User: The target is an MmcQ/YjbR family DNA-binding protein from Actinomycetes: MDADDVAEFVESLPRCRRKGTAARPAWYVDNRLVARLEDRTTLTIRCAPALREELTAAHPETFGVPPAMEAHHKVQASLAHGNDEALRRALEAAHRMQRKT

The starting design is a 92-residue minibinder: PSEPDEIIELLHRIVLGDGDAETVRRELRDFMRRTGVSARELLEVVEAAIEKAKNGDVEGLVPPAEVEMESIENAQDALEFLRRLLREEAAQ

Structure prediction before any mutation:
Amino acid sequence: MDADDVAEFVESLPRCRRKGTAARPAWYVDNRLVARLEDRTTLTIRCAPALREELTAAHPETFGVPPAMEAHHKVQASLAHGNDEALRRALEAAHRMQRKT
Amino acid sequence: PSEPDEIIELLHRIVLGDGDAETVRRELRDFMRRTGVSARELLEVVEAAIEKAKNGDVEGLVPPAEVEMESIENAQDALEFLRRLLREEAAQ
Repeated sequence: MDADDVAEFVESLPRCRRKGTAARPAWYVDNRLVARLEDRTTLTIRCAPALREELTAAHPETFGVPPAMEAHHKVQASLAHGNDEALRRALEAAHRMQRKT
Repeated sequence: PSEPDEIIELLHRIVLGDGDAETVRRELRDFMRRTGVSARELLEVVEAAIEKAKNGDVEGLVPPAEVEMESIENAQDALEFLRRLLREEAAQ
């Protein structure tokens, strides 16, 4: 998936809206962050710690946790070498985590 | 800054993304050693702040320069992170 594929996928999710700048677009559901492109190949995704640990262990080529991100419920993802199915899984989980029930 | 303000300043740094687990553990341990405050005592303060934040009351928990909804979520995340580290310290 490239940045355009991510945008298309996330915007297909219920009530998910684009915000932010053209250079760093972000997607929100119910005013809560789902994901943000930091650049063309770097994605920040809202992610609970348990799922983050699973994703980073299963797909270390796709997901990582920079030191500054450790205290937040987020995971960093690479689009350059990323696993597309794992990326979609993480984005769907972020949407589910952030949407109002 | 006073000793209570030192913990608040640490929380603000974590909210701003300036705190990995190793650094935060070291600072918490240094604080407890200097002051005699226990991990259990700090844990009680953090748990009270978590309950306050569940009701939307995050006054003083968000850095003064941060007013966005993401900053509120980062503060909640940071409190849960501190609770986890303090539980680990109290268990030693």

Where do they meet?

Advisor: Binder helix 4 faces a basic patch. Its Glu70 forms salt bridges with target Arg36 and Lys74, its Glu73 with target Arg32, and its Asp77 with target Arg46. Binder Asn74, Phe81 and the region around the first loop meet the target stretch from Pro67 to His72. All structures and mutation effects here are inferred from computer predictions, not measured.

User: What does E70D+D77L do to the binder?

Advisor: It is predicted to destabilize the complex greatly. No reliable pose emerges, but the shorter Asp70 may struggle to reach target Arg36 and Lys74, and leucine cannot keep the salt bridge to target Arg46.

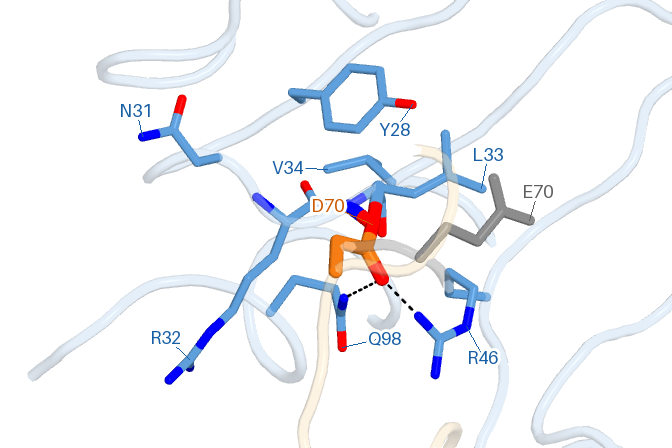
E70D is shown with the old side chain gray, the new one orange, and target residues, including Tyr28, Arg32 and Leu33, blue. Here and below, any dashes link polar atoms that lie close in one sampled model; the discussion ignores those that don't recur across predictions.

User: What about G19L+M69K+E70M?

Advisor: Strong destabilization is predicted, leaving the pose uncertain. Binder Gly19 and Met69 only graze the target, so losing the Glu70 salt bridges is a plausible cause, though the mutations are not separated.

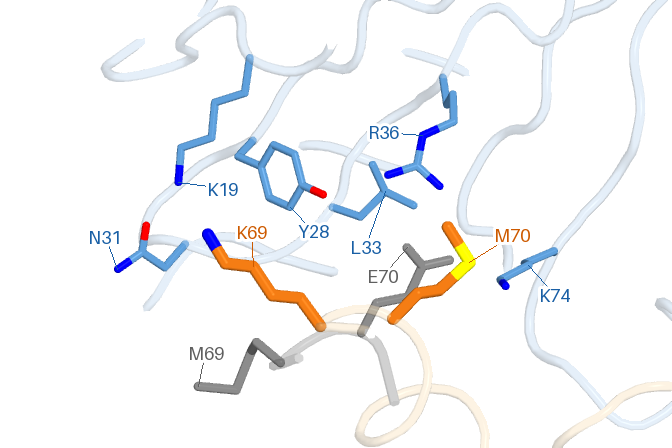
E70M and M69K appear with target Asn31, Arg36 and Lys74.

User: And G17A?

Advisor: This mutant is predicted to stabilize the complex and becomes the current lead. Binder Gly17 brushes target Ala68 and His72, whereas alanine makes no lasting contact. The benefit may be indirect: binder Asp18 now rests against target Ala68, and binder Asn74 hydrogen-bonds to target Lys74.

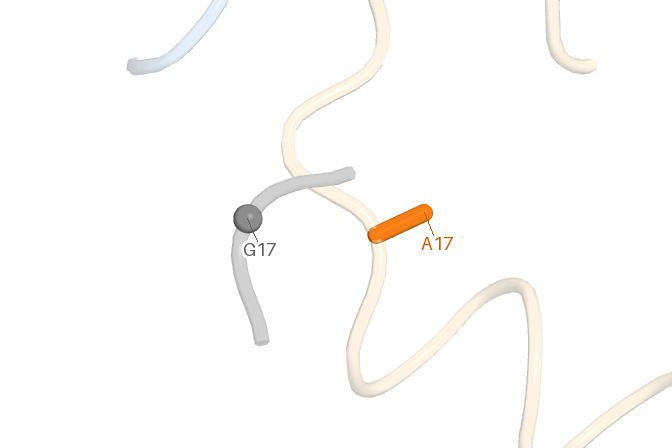
G17A is shown with the old binder overlaid on the new pose and no target residue close enough to draw.

User: How does E73D+F81K compare with that lead?

Advisor: It is predicted to destabilize the complex severely. In the lead, binder Glu73 engages target Arg32 and Gln98, while Phe81 lies against target Glu70 and Ala71. Shortening the acid or replacing the ring with a charge could be responsible; there is no dependable pose to inspect.

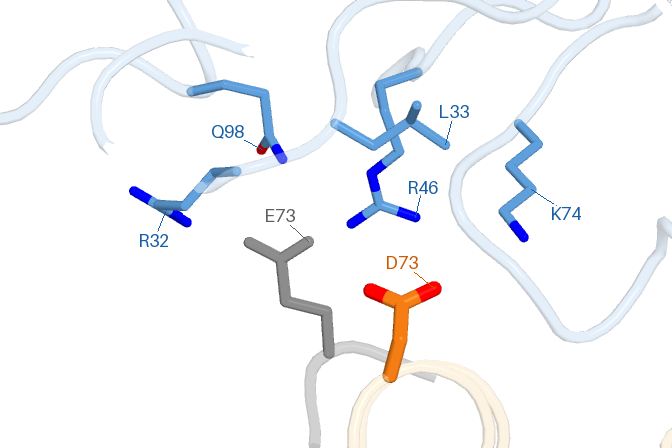
E73D is overlaid on the earlier pose beside target Arg32, Arg46 and Gln98.

User: What happens with E80Y?

Advisor: Tyrosine is predicted to destabilize the complex. Both side chains only skim target His73, so the contacts do not explain the difference.

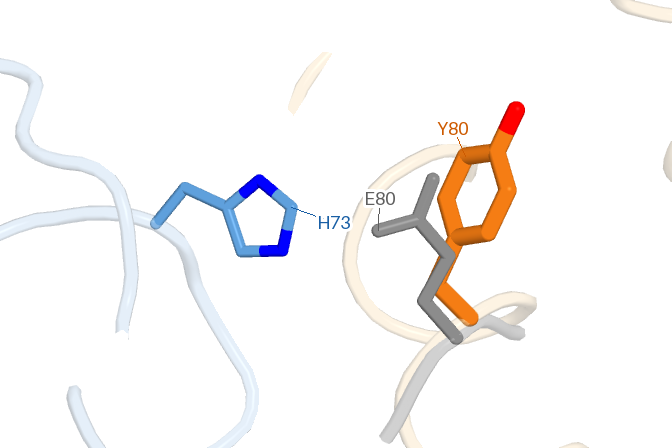
E80Y appears beside target His73.

User: And D20I?

Advisor: The prediction is a more stable complex, so D20I joins the current lead. Both residues sit against target Pro67, but isoleucine probably suits that nonpolar ring better and removes a negative charge near target Glu70. Binder Gly19 gains backbone hydrogen bonds to target Glu70 and Ala71, and binder Ala21 settles against that glutamate. The binder gives up Asp18's packing on target Ala68 and Glu73's salt bridge to target Arg32.

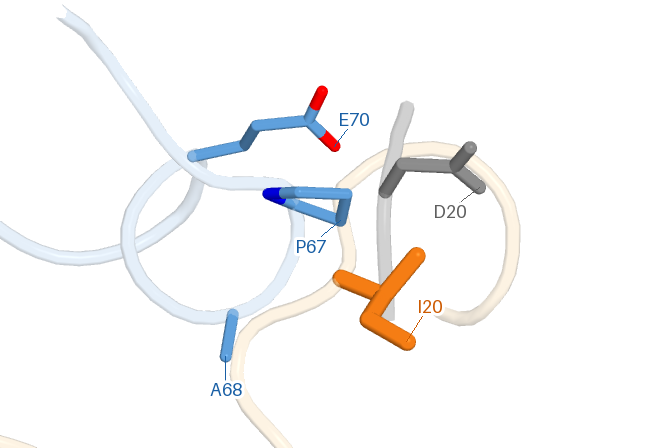
D20I appears with target Pro67, Ala68 and Glu70.

User: What does D18N+N74D+D77E do?

Advisor: It is predicted to destabilize the complex sharply, with no trustworthy pose. In the lead, binder Asn74 contacts target His72 and Lys74, and Asp77 contacts target Arg46, His72 and His73. Altering charge or reach may upset this polar network.

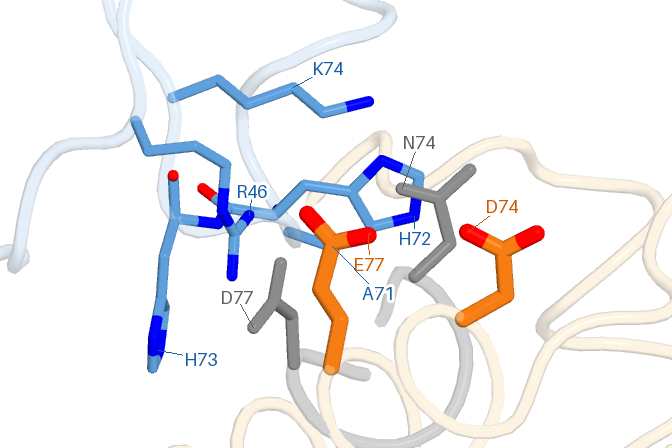
D77E and N74D are overlaid on the earlier pose near target Arg46, His72, His73 and Lys74.

User: How about G19N+I20Q+A21Q?

Advisor: This combination is predicted to destabilize the complex. Binder Asn19 touches target Ala71 but lacks glycine's two backbone hydrogen bonds, perhaps because the loop needs glycine's flexibility. Gln20 still meets target Pro67, while Gln21 keeps the backbone bond to target Glu70 without the packing. Binder Glu73 also switches its salt bridge from target Arg46 to Arg32.

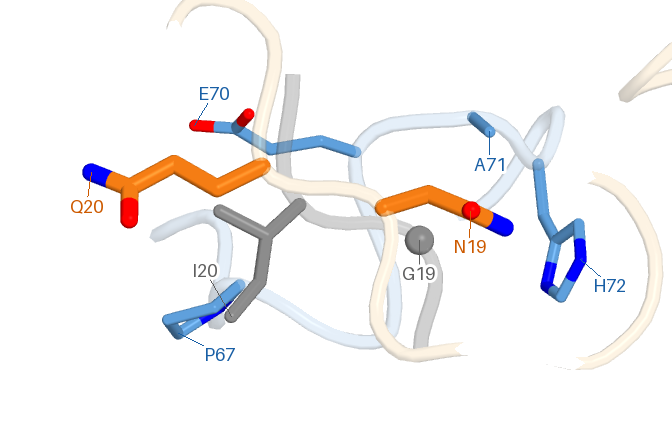
G19N and I20Q appear near target Pro67, Glu70 and Ala71, with the old binder overlaid on the new pose.

User: And A78V+L82A?

Advisor: The pair is predicted to stabilize the complex, and both carry forward. Binder Ala78 grazes target Ala71, and valine also reaches His72 lightly; position 82 has no steady target contact either way. Such small differences leave the gain largely unexplained.

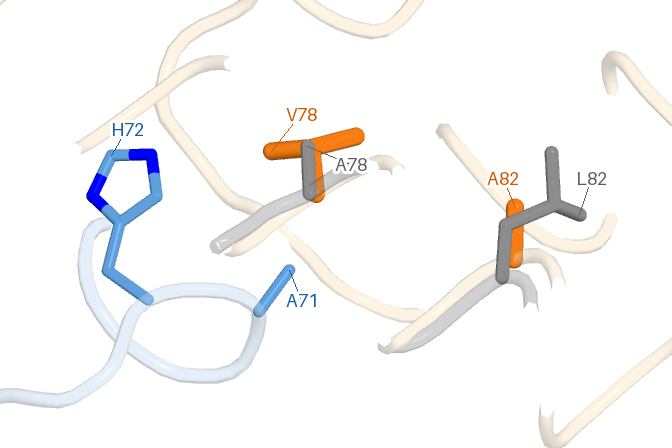
A78V and L82A are shown with target Ala71 and His72.

User: What follows from E73Y+D77H+V78I?

Advisor: A large destabilization is predicted, and the pose is unresolved. The binder loses the acids that pair with target Arg32 and Arg46, which probably matters more than enlarging its lightly engaged Val78.

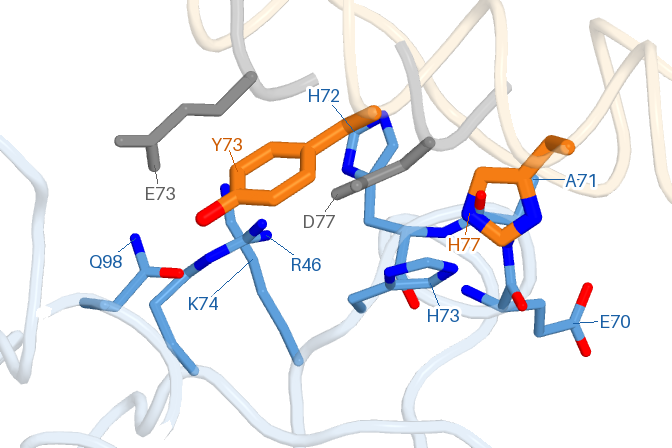
D77H and E73Y are overlaid on the earlier pose near target Arg46, His73 and Gln98.

User: What about I20V+E73V+F81L?

Advisor: This mutant is predicted to destabilize the complex greatly and cannot be placed reliably. Val73 cannot reproduce glutamate's polar bonds to target Arg32, Gln98 and the Leu33 backbone. The smaller Val20 and Leu81 may also cover target Pro67 and Ala71 less well.

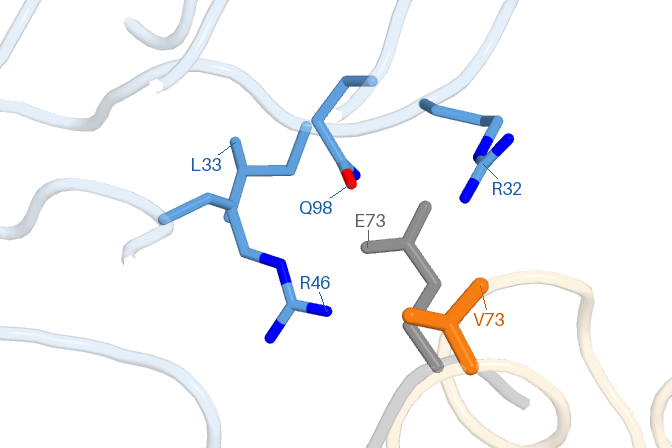
E73V is overlaid on the earlier pose beside target Arg32, Leu33 and Gln98.

User: And E73R alone?

Advisor: Reversing the charge is predicted to destabilize the complex strongly. Arginine still lies against target Arg32, but like charges replace the salt bridge, and the hydrogen bonds to target Leu33 and Gln98 disappear. This suggests that the position needs an acid as well as packing.

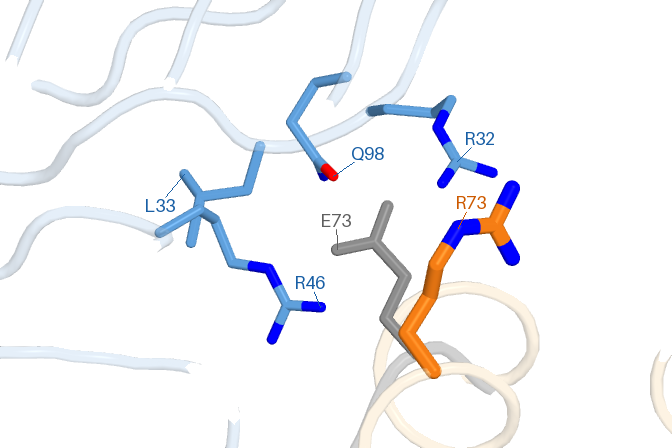
E73R appears with target Arg32, Leu33, Arg46 and Gln98.

User: How does A21L+E70R+E80Q fare?

Advisor: The complex is predicted to be far less stable, with no clear pose. In the lead, binder Glu70 rests on target Leu33 and pairs with Arg36 and Lys74, which would probably repel arginine. The changes beside target Glu70 and His73 may contribute too.

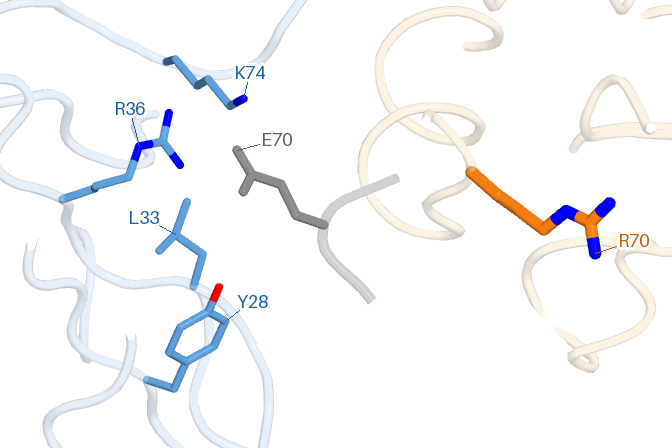
E70R is overlaid on the earlier pose near target Leu33, Arg36 and Lys74.

User: What does N74Q do?

Advisor: It is predicted to destabilize the complex severely. Binder Asn74 fits against target His72 and hydrogen-bonds to target Lys74. Glutamine yields no reliable pose despite keeping the amide, suggesting that one extra methylene spoils the fit.

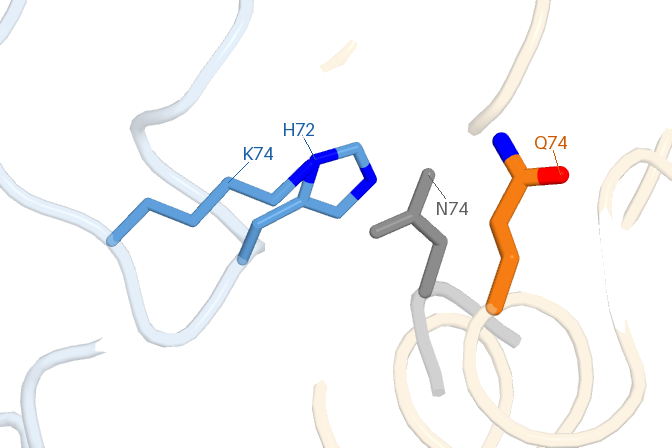
N74Q is overlaid on the earlier pose beside target His72 and Lys74.

User: And A17G+M69T+E80I?

Advisor: Together they are predicted to stabilize the complex and enter the current lead, undoing G17A. Binder Ile80 packs against target His73, which glutamate only skimmed, a plausible but unisolated source of the gain. Thr69 brushes target Arg32 as well as Asn31, and position 17 still has no steady contact. Binder Gly19 loses its backbone bond to target Glu70.

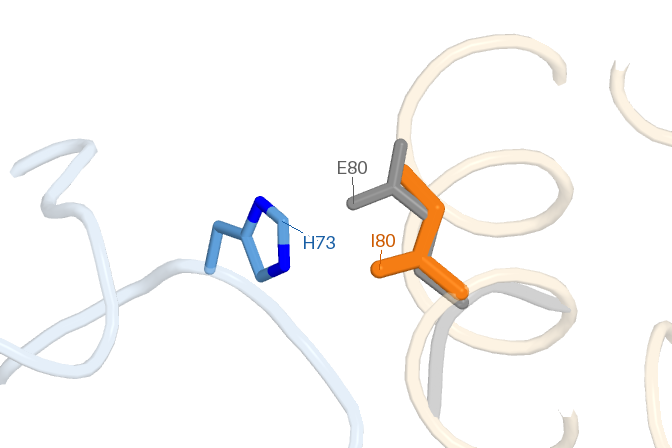
E80I appears beside target His73.

User: What about G19D+V78A?

Advisor: Heavy destabilization is predicted, without a dependable pose. Aspartate may distort the loop where binder Gly19 bonds to the target Ala71 backbone, or repel target Glu70. Alanine also trims a side chain that grazes target Ala71 and His72.

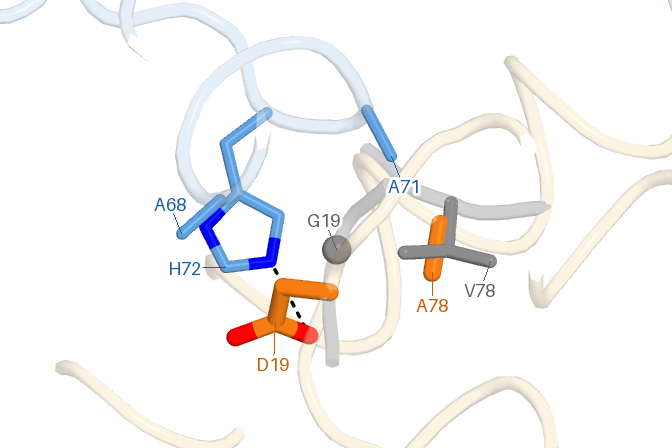
G19D and V78A are shown with target Ala68, Ala71 and His72.

User: How does E68T+E73D fare?

Advisor: It is predicted to stabilize the complex and becomes the current lead. Binder Asp73 keeps the hydrogen bond to target Gln98, trading bonds with target Arg46 and Leu33 for a salt bridge to Arg32. Position 68 has no steady contact before or after. Binder Thr69 now packs against target Asn31 and bonds to its backbone, and binder Glu70 bonds to target Tyr28, although both bonds to target Lys74 are lost. Aspartate's fit here points to F81K as the liability in E73D+F81K, though the surrounding sequence differs.

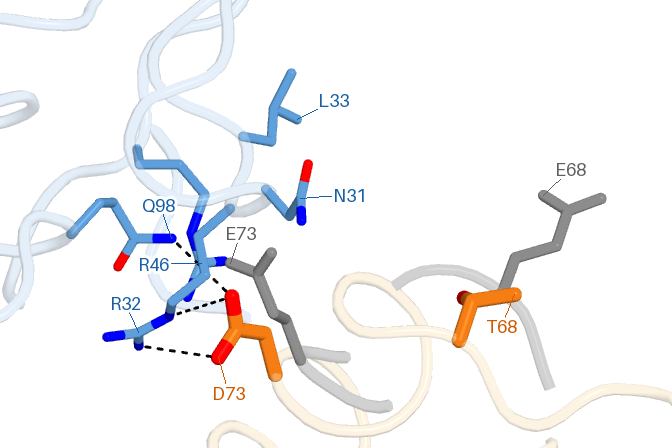
E73D and E68T appear with target Asn31, Arg32, Arg46 and Gln98.

User: And E22L+N74H?

Advisor: This pair is predicted to destabilize the complex greatly, leaving no convincing pose. Binder Glu22 hardly reaches target Glu70, whereas Asn74 nestles against target His72. As with N74Q, a larger residue may fit poorly there.

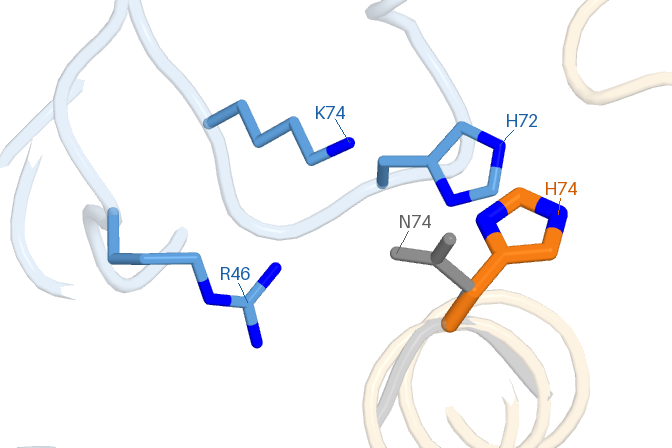
N74H is overlaid on the earlier pose near target Arg46, His72 and Lys74.

User: Which design ranks best overall?

Advisor: The one carrying D20I+E68T+M69T+E73D+A78V+E80I+L82A, which has a confidently modelled interface and is predicted to form a far more stable complex than the start.

Its sequence is: PSEPDEIIELLHRIVLGDGIAETVRRELRDFMRRTGVSARELLEVVEAAIEKAKNGDVEGLVPPAEVTTESIDNAQDVLIFARRLLREEAAQ

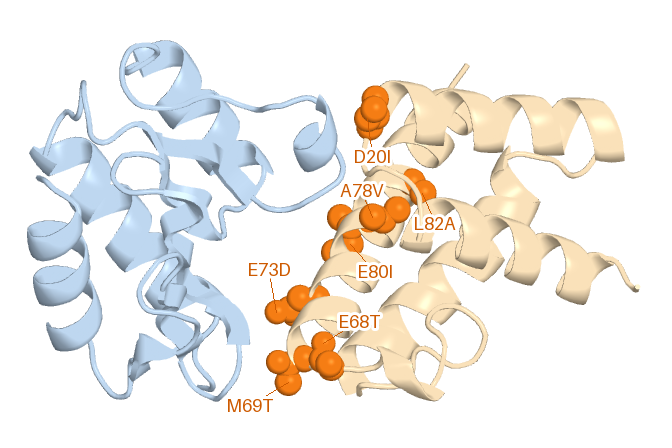
The whole complex shows the target in pale blue and the binder in pale orange, with side chains that differ from the start as orange spheres.

User: What does this target want from a binder?

Advisor: The predictions favor three acids along binder helix 4: Glu70 for target Arg36 and Tyr28, Asp73 for target Arg32 and Gln98, and Asp77 for target Arg46 and His73. Compact polar residues accompany them, with Asn74 against target His72 and Thr69 against target Asn31.

The favored design also places nonpolar Ile20, Ile80 and Phe81 on target Pro67, His73 and Ala71, respectively, while small Gly19 and Ala21 offer backbone hydrogen bonds to target Ala71 and Glu70.

In the binder, the predictions argue against arginine at 73, a longer side chain at 74 and tyrosine at 80. They also disfavor replacing Gly19, Glu70, Asp77 or Phe81, although that evidence comes only from combined mutations.